Side-chain swaps in a minibinder against a TonB-like protein

The starting design is an 83-residue minibinder, modelled against a TonB-like protein.

Starting design: MLEIGGIKYDLSKSQKVNFLIILKEAFAAKKQGKKPSKDVIMDLIEYREMLKNSSPESIREIFKKISGDKELKNFLEDILKEN

Target: MKKLLIPLIFLSLPSFCQDNKTTMLKYPNSTGDIDFDSTLDKKDFKLCGQGYGYQYFNDSKGVLYEGEKKAIEQSFKEKYKSQNASKQTGLIRIRFMVNCKGETDRFRLIGMDEKYQEKTFDKSITEQLLTITKGLKGWKAKAFHSKTEMLAYDFYQYLIFKIKDGQITEILP

Co-folded model of the target and the binder:
């Protein structure tokens, strides 16, 4: 079954799982770009690389944001108005790109209930979170010096909001 | 566990939560007969490697979170058994 009936899958995904000659990085340095959407995205946002962003994987080392996690938490504490009439509970993730200049775009929101089933939250919650997230201006440009050049990177960022009865109870990472 | 410089790291709380969201995104696409978006595919590949190296406790936490959804559980099991 998996041994002989997978050749078609290998033809669709050549080298994906078969080649270890490249010794693929344990954690890839980049992820794919978020497809442009003219109803959501800025027309003039540009990535500095070849359309790929680095994944942000280690929140234990801090967020690449001026003032770090505390500054992000404070922004939501100051600006988010809890929706007491809402009994909505679950998770909201906003993901976006940060380019090498610290500019942001490609914001995408998804909501989940506590069982990780997709959930559409009230706009009174989602619009606030999105507006505040778009207004975060402290994202640090990331650059590395190689032996011969300075490399500037775009990166993939997310914020996850735990919501209980319309209130933010935690922000991740 | 993720290994960097000979030190093994387990999945963080935020990595586990984001993985569950990514897993659900990929599964929803599969149920519709569609390929997930490129960013979801790349994230899924990356998280799969981290999961294979994570602690048994982290794996159990993730499975516990989706235990009420047999199809999603089977999907995750299939992903982890691809090696």
């Amino acid at each position: 079954m998996k041994k002989l009936l997978i050749p078609l899958i290998f033809l669709s995904l050549p080298s994906f799982c078969q080649d270890n000659k490249t010794t693929m990085l344990k954690y890839p340095n980049s992820t794919g770009d978020i497809d442009f959407d003219s109803t959501l995205d800025k027309k003039d946002f540009k990535l500095c690389g070849q359309g790929y962003g680095y994944q942000y994987f280690n929140d234990s080392k801090g967020v690449l944001y001026e003032g770090e996690k505390k500054a992000i938490e404070q922004s939501f504490k100051e600006k988010y108005k809890s929706q007491n009439a809402s009994k909505q509970t679950g998770l909201i993730r906003i993901r976006f790109m940060v380019n090498c200049k610290g500019e942001t775009d490609r914001f995408r929101l998804i909501g989940m209930d506590e069982k990780y089933q997709e959930k559409t939250f009230d706009k009174s919650i989602t619009e606030q979170l999105l507006t505040i997230t778009k207004g975060l201006k402290g994202w640090k440009a990331k650059a590395f010096h190689s032996k011969t050049e300075m490399l500037a990177y775009d990166f993939y960022q997310y914020l996850i909001f735990k919501i209980k009865d319309g209130q933010i109870t935690e922000i991740l990472p | 566990m993720l290994e960097i410089g000979g030190i093994k790291y387990d999945l963080s709380k935020s990595q586990k939560v984001n993985f569950l969201i990514i897993l659900k995104e990929a599964f929803a696409a599969k149920k519709q007969g569609k390929k997930p978006s490129k960013d979801v595919i790349m994230d899924l590949i990356e998280y799969r490697e981290m999961l294979k190296n994570s602690s048994p406790e982290s794996i159990r936490e993730i499975f516990k979170k989706i235990s009420g959804d047999k199809e999603l559980k089977n999907f995750l099991e299939d992903i982890l058994k691809e090696n």

The binder's first helix lies across target strands bearing Arg93, Ile160 and Leu172 and reaches the loop around Tyr116. Its second helix sits by the target's Gln55, Phe57 and Arg95. All structures and binding outcomes here are computed predictions, not measurements. Each trial modifies the running best, initially the starting design, and is compared with it. Swapped residues always belong to the binder, and the partners they touch to the target.

Trial 1. The swaps are Leu2 to Asn, Val17 to Met and Asp43 to Tyr. Leu2 has no steady partner, Val17 rests on Ile160 and Leu172, and Asp43 hydrogen-bonds to Gln55 and pairs with Arg95. The variant underperforms badly in silico, with no reliable placement. Crowding or the lost salt bridge could be responsible.

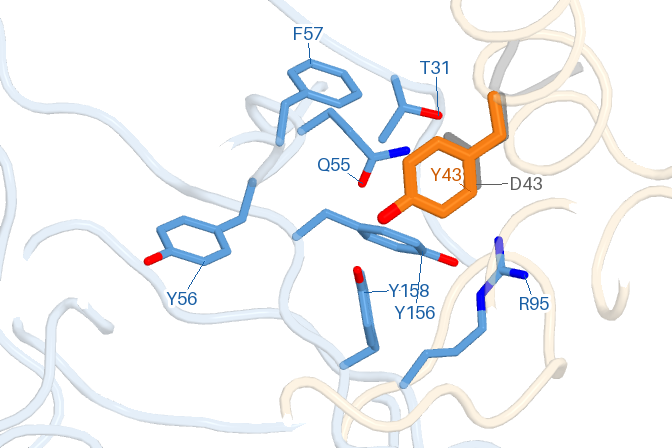
Asp43 to Tyr, overlaid on the earlier pose near target Gln55 and Arg95, with the old side chain gray, the new orange and target residues blue. Here and below, any dashes link polar atoms that lie close in one sampled model; the text goes by what most predictions agree on, which may be fewer bonds.

Trial 2. Asp39 to Gln replaces a residue that forms a salt bridge with Arg95 and touches Tyr156. The prediction is essentially unchanged, and the swap is dropped. Gln still lies against both, suggesting that the charge is dispensable.

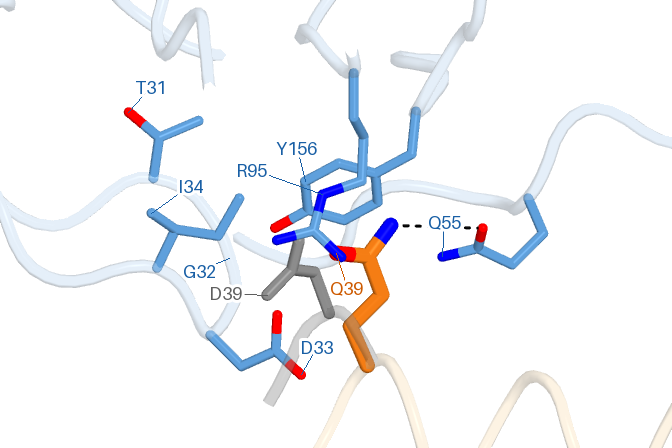
Asp39 to Gln near target Arg95 and Tyr156.

Trial 3. Ser14 to Gly, Glu46 to Phe and Gly68 to Asp come together. Ser14 hydrogen-bonds to Tyr158 and touches Leu172 and Pro173, Glu46 lies against Gln55 and Phe57, and Gly68 has no steady partner. The variant comes out level in the prediction and is not kept. Phe46 retains the same neighbors, Gly14 only grazes its surroundings, and Asp68 brushes Lys115. Small gains and losses may cancel.

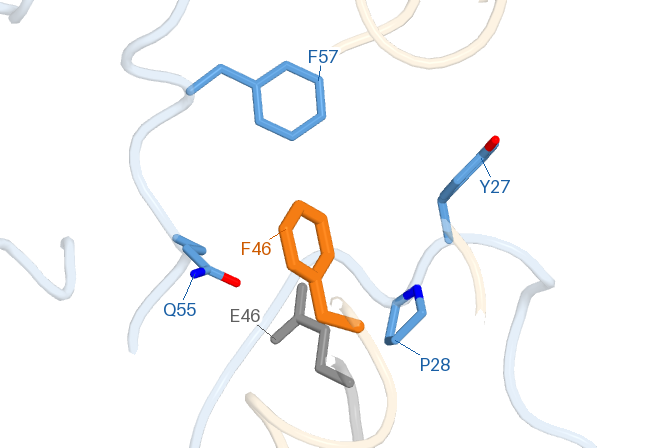
Glu46 to Phe beside target Gln55 and Phe57.

Trial 4. Ser14 to Gly, now alone, removes the hydroxyl group beside Tyr158. The modelled interface holds steady, and Ser stays. The binder shifts and Gly14 bonds to Tyr158 through its backbone, which may make up for the missing side chain.

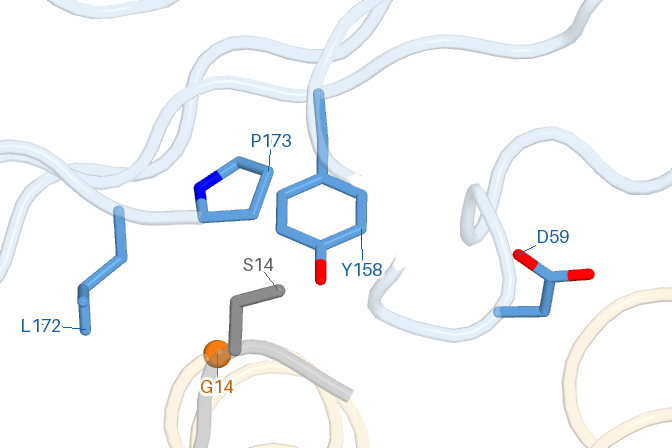
Ser14 to Gly near target Tyr158, Leu172 and Pro173.

Trial 5. Ser14 to Asn puts a larger polar group against Tyr158, Leu172 and Pro173. This is predicted to impair binding severely, and no trustworthy pose emerges. Since Gly and Ser both fit, the likely limit is space.

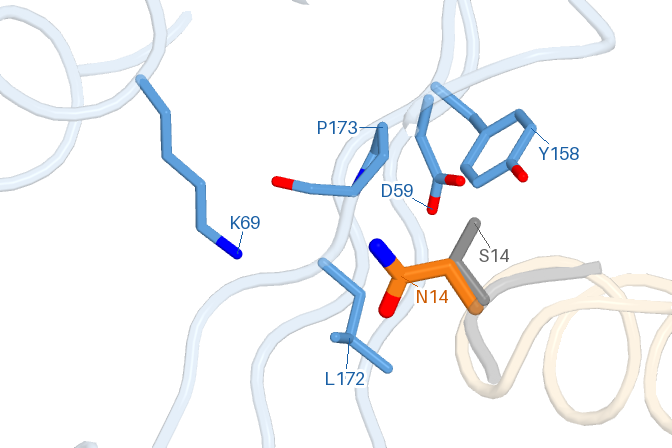
Ser14 to Asn, overlaid on the earlier pose near target Tyr158 and Pro173.

Trial 6. Tyr47 to Phe removes the hydroxyl from a ring that just grazes Tyr158. The variant comes out behind in the prediction. Phe47 settles against Phe57, but binder Asp43 loses its bond to Gln55 and binder Lys24 its packing on Gln117. The shifted pose may cost more than the new contact returns.

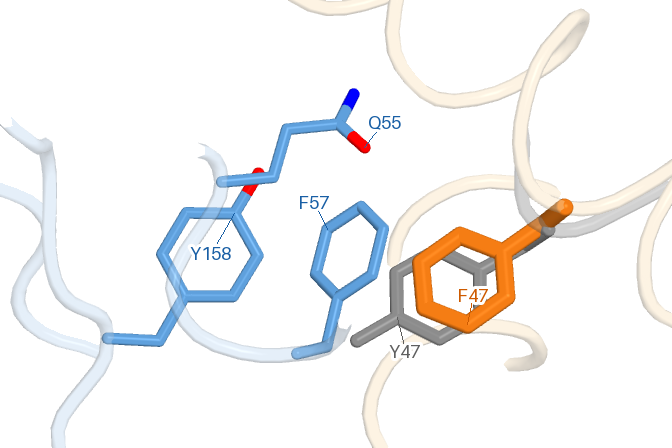
Tyr47 to Phe near target Phe57 and Tyr158.

Trial 7. Ile21 to Ser changes a residue nestled among Arg93, Met112, Tyr116 and Ile160. The modelled interface deteriorates sharply, leaving no dependable pose. A small polar side chain probably leaves this largely hydrophobic patch unfilled.

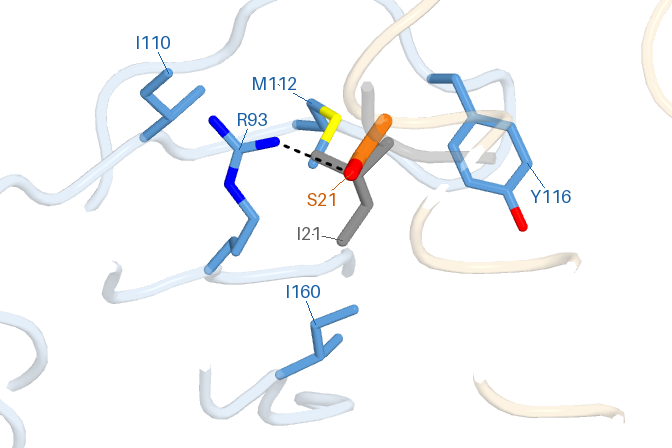
Ile21 to Ser among target Arg93, Met112, Tyr116 and Ile160.

Trial 8. Lys13 to Leu removes a charge that pairs with Glu170 but also sits near the positive Lys162; the side chain rests on Leu172. The variant falls far behind in the prediction. Leu keeps the Leu172 contact but cannot form the salt bridge, which apparently outweighs any repulsion from Lys162.

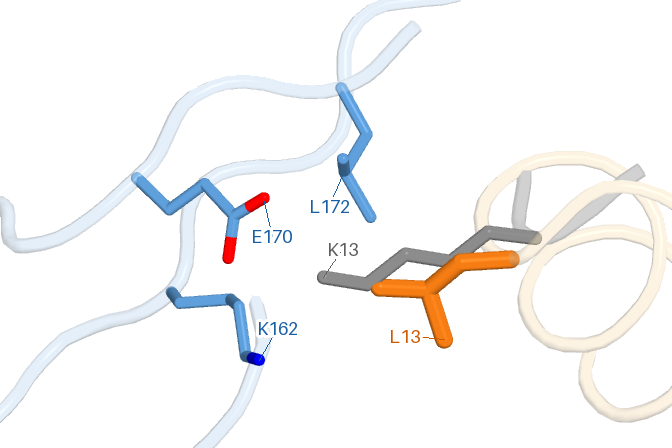
Lys13 to Leu near target Lys162, Glu170 and Leu172.

Trial 9. Val17 to Leu lengthens the side chain lying on Ile160 and Leu172. It underperforms in silico. Leu17 leaves both for Tyr116, while binder Ile21 loses touch with that ring. The site seems to suit a shorter residue, branched close to the backbone.

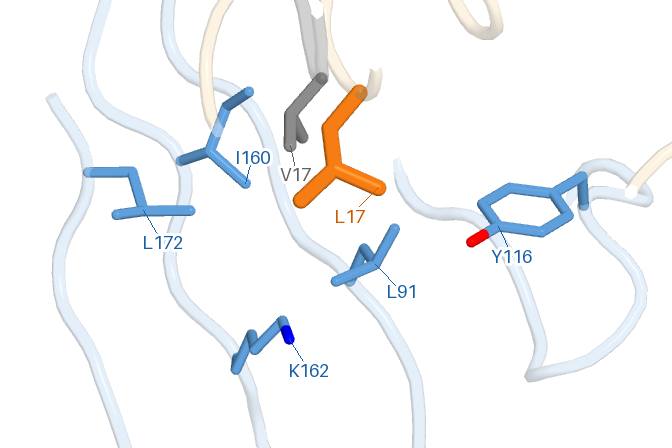
Val17 to Leu near target Tyr116, Ile160 and Leu172.

Trial 10. Asn18 to Tyr replaces an amide that hydrogen-bonds to Arg93 and touches Tyr158. The swap is predicted to impair binding. The ring lies against Arg93, Tyr158 and Ile160, but the hydrogen bond disappears and the binder shifts. Added bulk seems a poor substitute for that polar contact.

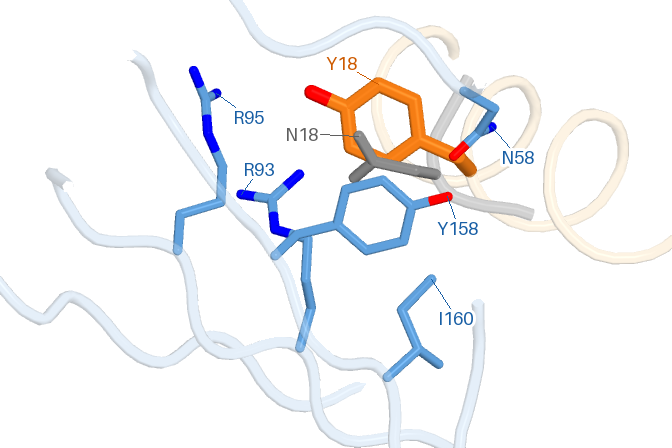
Asn18 to Tyr near target Arg93, Tyr158 and Ile160.

Trial 11. Lys13 to Asp, Asn18 to Phe and Asp43 to Leu alter the residues that bond to Glu170, to Arg93, and to Gln55 and Arg95, respectively. The variant underperforms by a wide margin in silico and finds no credible pose. The earlier swaps at 13 and 18 make both suspects, though blame cannot be apportioned.

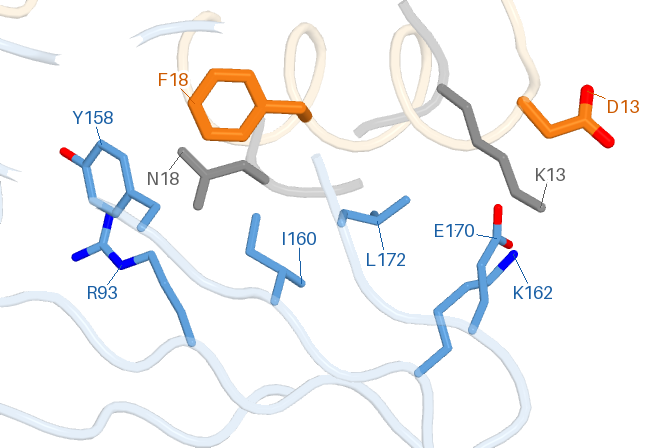
Asn18 to Phe and Lys13 to Asp near target Arg93, Tyr158 and Glu170.

Trial 12. Lys24 to Arg changes a residue that lies along Tyr116 and Gln117, hydrogen-bonding to the latter. The modelled interface improves, and this becomes the running best. Arg24 keeps both neighbors, adds Met112 and bonds instead to the Tyr116 backbone, while binder Val17 also reaches Tyr116. Arginine's broad, flat tip probably fits this loop better.

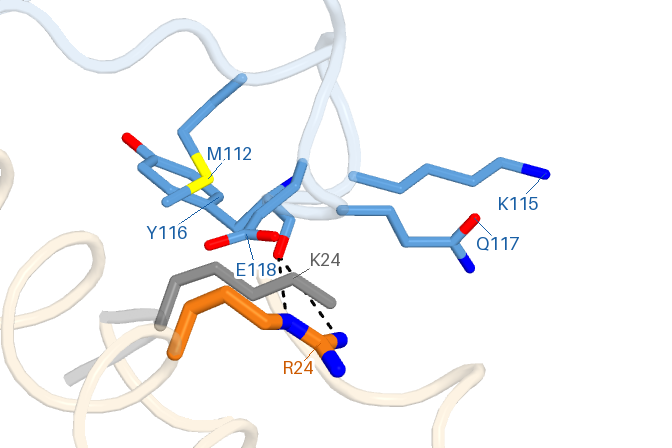
Lys24 to Arg beside target Met112, Tyr116 and Gln117.

Trial 13. The swaps are Leu20 to Gln, Ala29 to Tyr and Val40 to Ala. Leu20 leans on Tyr116, Ala29 has no steady partner, and Val40 brushes Arg95. Together they are predicted to impair binding greatly. Gln20 still meets Tyr116 and the other two make no lasting contact, but binder Arg24 slips off Met112 and Gln117. A less hydrophobic contact with Tyr116 is one possible cause.

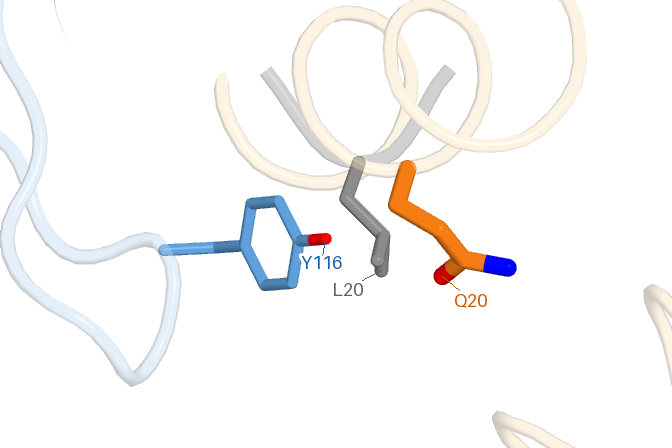
Leu20 to Gln against target Tyr116.

Trial 14. Glu25 to Asn, Leu44 to Phe and Glu46 to Arg are combined. Glu25 pairs with Arg93 and touches Ile110, Leu44 has no steady partner, and Glu46 lies on Phe57. The modelled interface deteriorates greatly. Phe44 finds Phe10 and Arg46 meets Asn29, Thr31 and Gln55, but Asn25 only skims the target. Losing the Arg93 salt bridge is a plausible cause, though it is not tested alone.

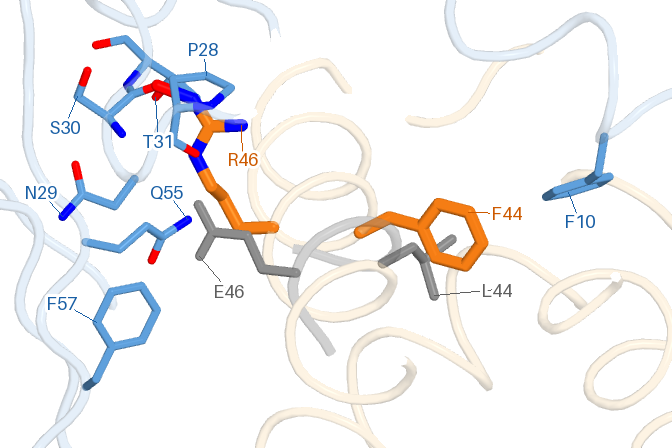
Glu46 to Arg and Leu44 to Phe near target Phe10, Asn29, Thr31 and Gln55.

Trial 15. Lys13 to Asp recurs, with Gly33 to Ile and Asp43 to Phe. Lys13 pairs with Glu170, Gly33 sits in a loop without a steady partner, and Asp43 now only grazes Gln55, Phe57 and Tyr156. The variant comes out far behind in the prediction, with no reliable pose. Asp13 would be expected to repel Glu170, although the other swaps may contribute.

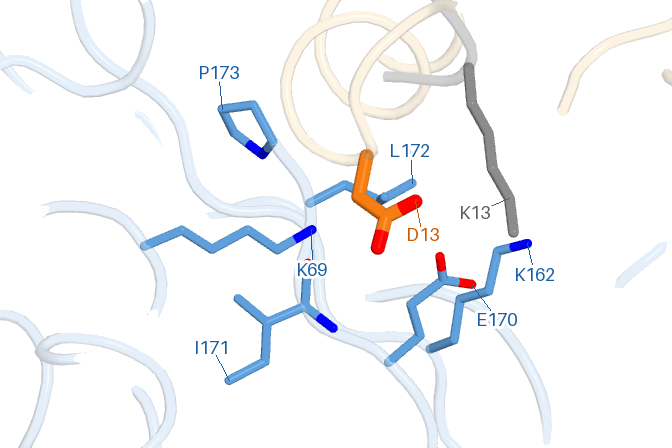
Lys13 to Asp, overlaid on the earlier pose near target Lys162 and Glu170.

Trial 16. The swaps are Val17 to Thr, Ile21 to Phe and Asp39 to Gln. Val17 touches Tyr116, Ile160 and Leu172; Ile21 sits among Arg93, Met112, Tyr116 and Ile160; Asp39 pairs with Arg95. The variant outperforms the running best in silico, and all three swaps carry forward. Thr17, shaped like Val, stays on Ile160 and Leu172. Phe21 leaves Tyr116 but extends to Leu91, Ile92, Ile110 and Gly111, and Gln39 hydrogen-bonds to Tyr56 and Arg95. Fuller packing by Phe21 is an appealing explanation, since Gln39 alone made no difference earlier, but the credit belongs to the set.

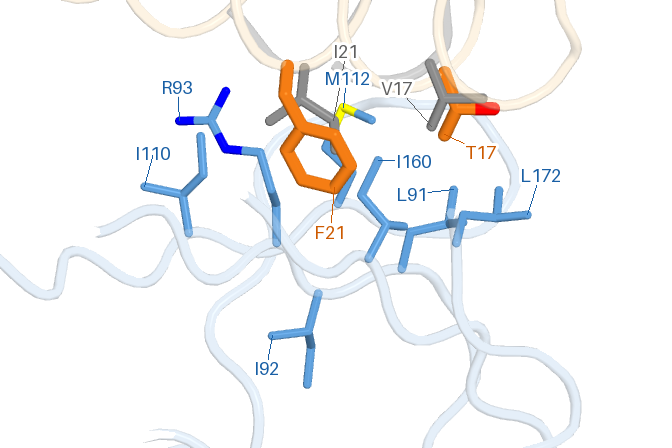
Ile21 to Phe and Val17 to Thr near target Leu91, Ile110, Ile160 and Leu172.

Trial 17. Lys30 to Ile, Arg48 to Glu and Lys65 to Arg come together. Only Lys65 has a steady partner, Tyr116. The variant underperforms in silico. Arg65 stays on Tyr116, Ile30 picks up Leu5 and Ile9, and Glu48 has no lasting contact. Binder Gln39 loses its bond to Arg95, but with gains elsewhere, the contacts do not clearly explain the result.

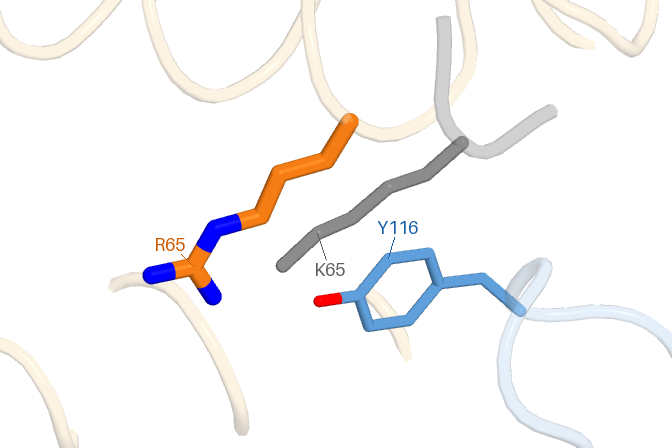
Lys65 to Arg beside target Tyr116.

Trial 18. Gln39 to Leu replaces an amide that bonds to Tyr56 and Arg95 and lies against Ile34 and Tyr156. Predicted binding is about the same, and Gln stays. Leu loses the hydrogen bonds but rests on Thr31, Ile34, Arg95 and Tyr156, so packing appears sufficient here.

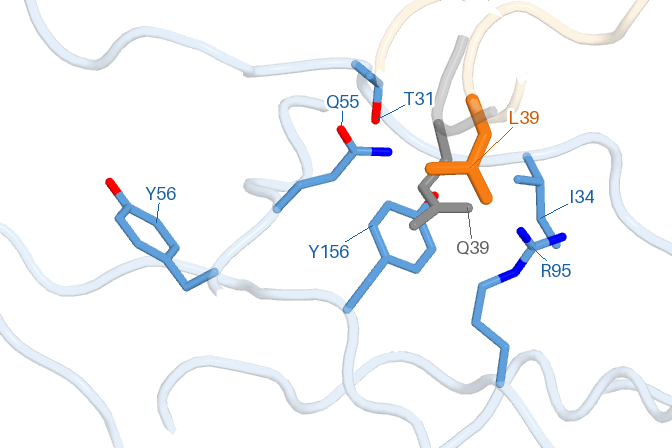
Gln39 to Leu near target Ile34, Arg95 and Tyr156.

The best design overall comes from trial 16, carrying Val17 to Thr, Ile21 to Phe, Lys24 to Arg and Asp39 to Gln. It comes out far ahead of the start in the prediction, with a confidently modelled interface.

Final design: MLEIGGIKYDLSKSQKTNFLFILREAFAAKKQGKKPSKQVIMDLIEYREMLKNSSPESIREIFKKISGDKELKNFLEDILKEN

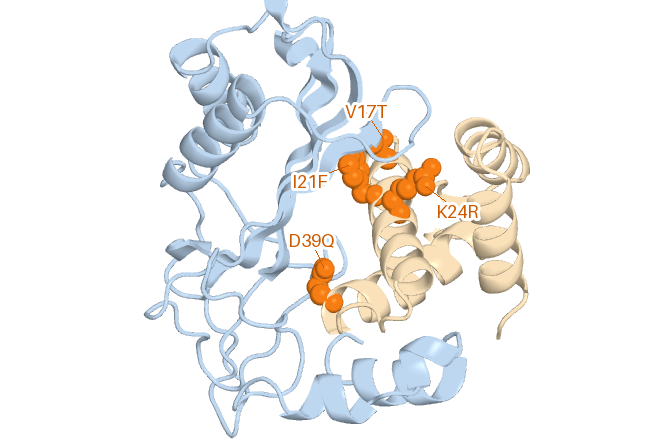
The final complex, with the target pale blue, the binder pale orange and the changed side chains as orange spheres.

The predictions favor an interface carried by the binder's first helix. They favor a large hydrophobic residue at 21 over the target's Leu91, Ile110, Met112 and Ile160, Arg at 24 against the Tyr116 loop, and Lys at 13 opposite Glu170. Position 14 suits Ser or Gly, 17 a compact Val or Thr, and 18 an Asn bonding to Arg93. Keeping Leu20, Glu25 and Asp43 looks prudent, although the evidence comes only from combined swaps. On the second helix, 39 accepts Asp, Gln or Leu, while 47 fares better as Tyr than Phe. The predictions disfavor extra bulk at 14, 17 or 18, a small polar residue at 21, and loss of the positive charge at 13.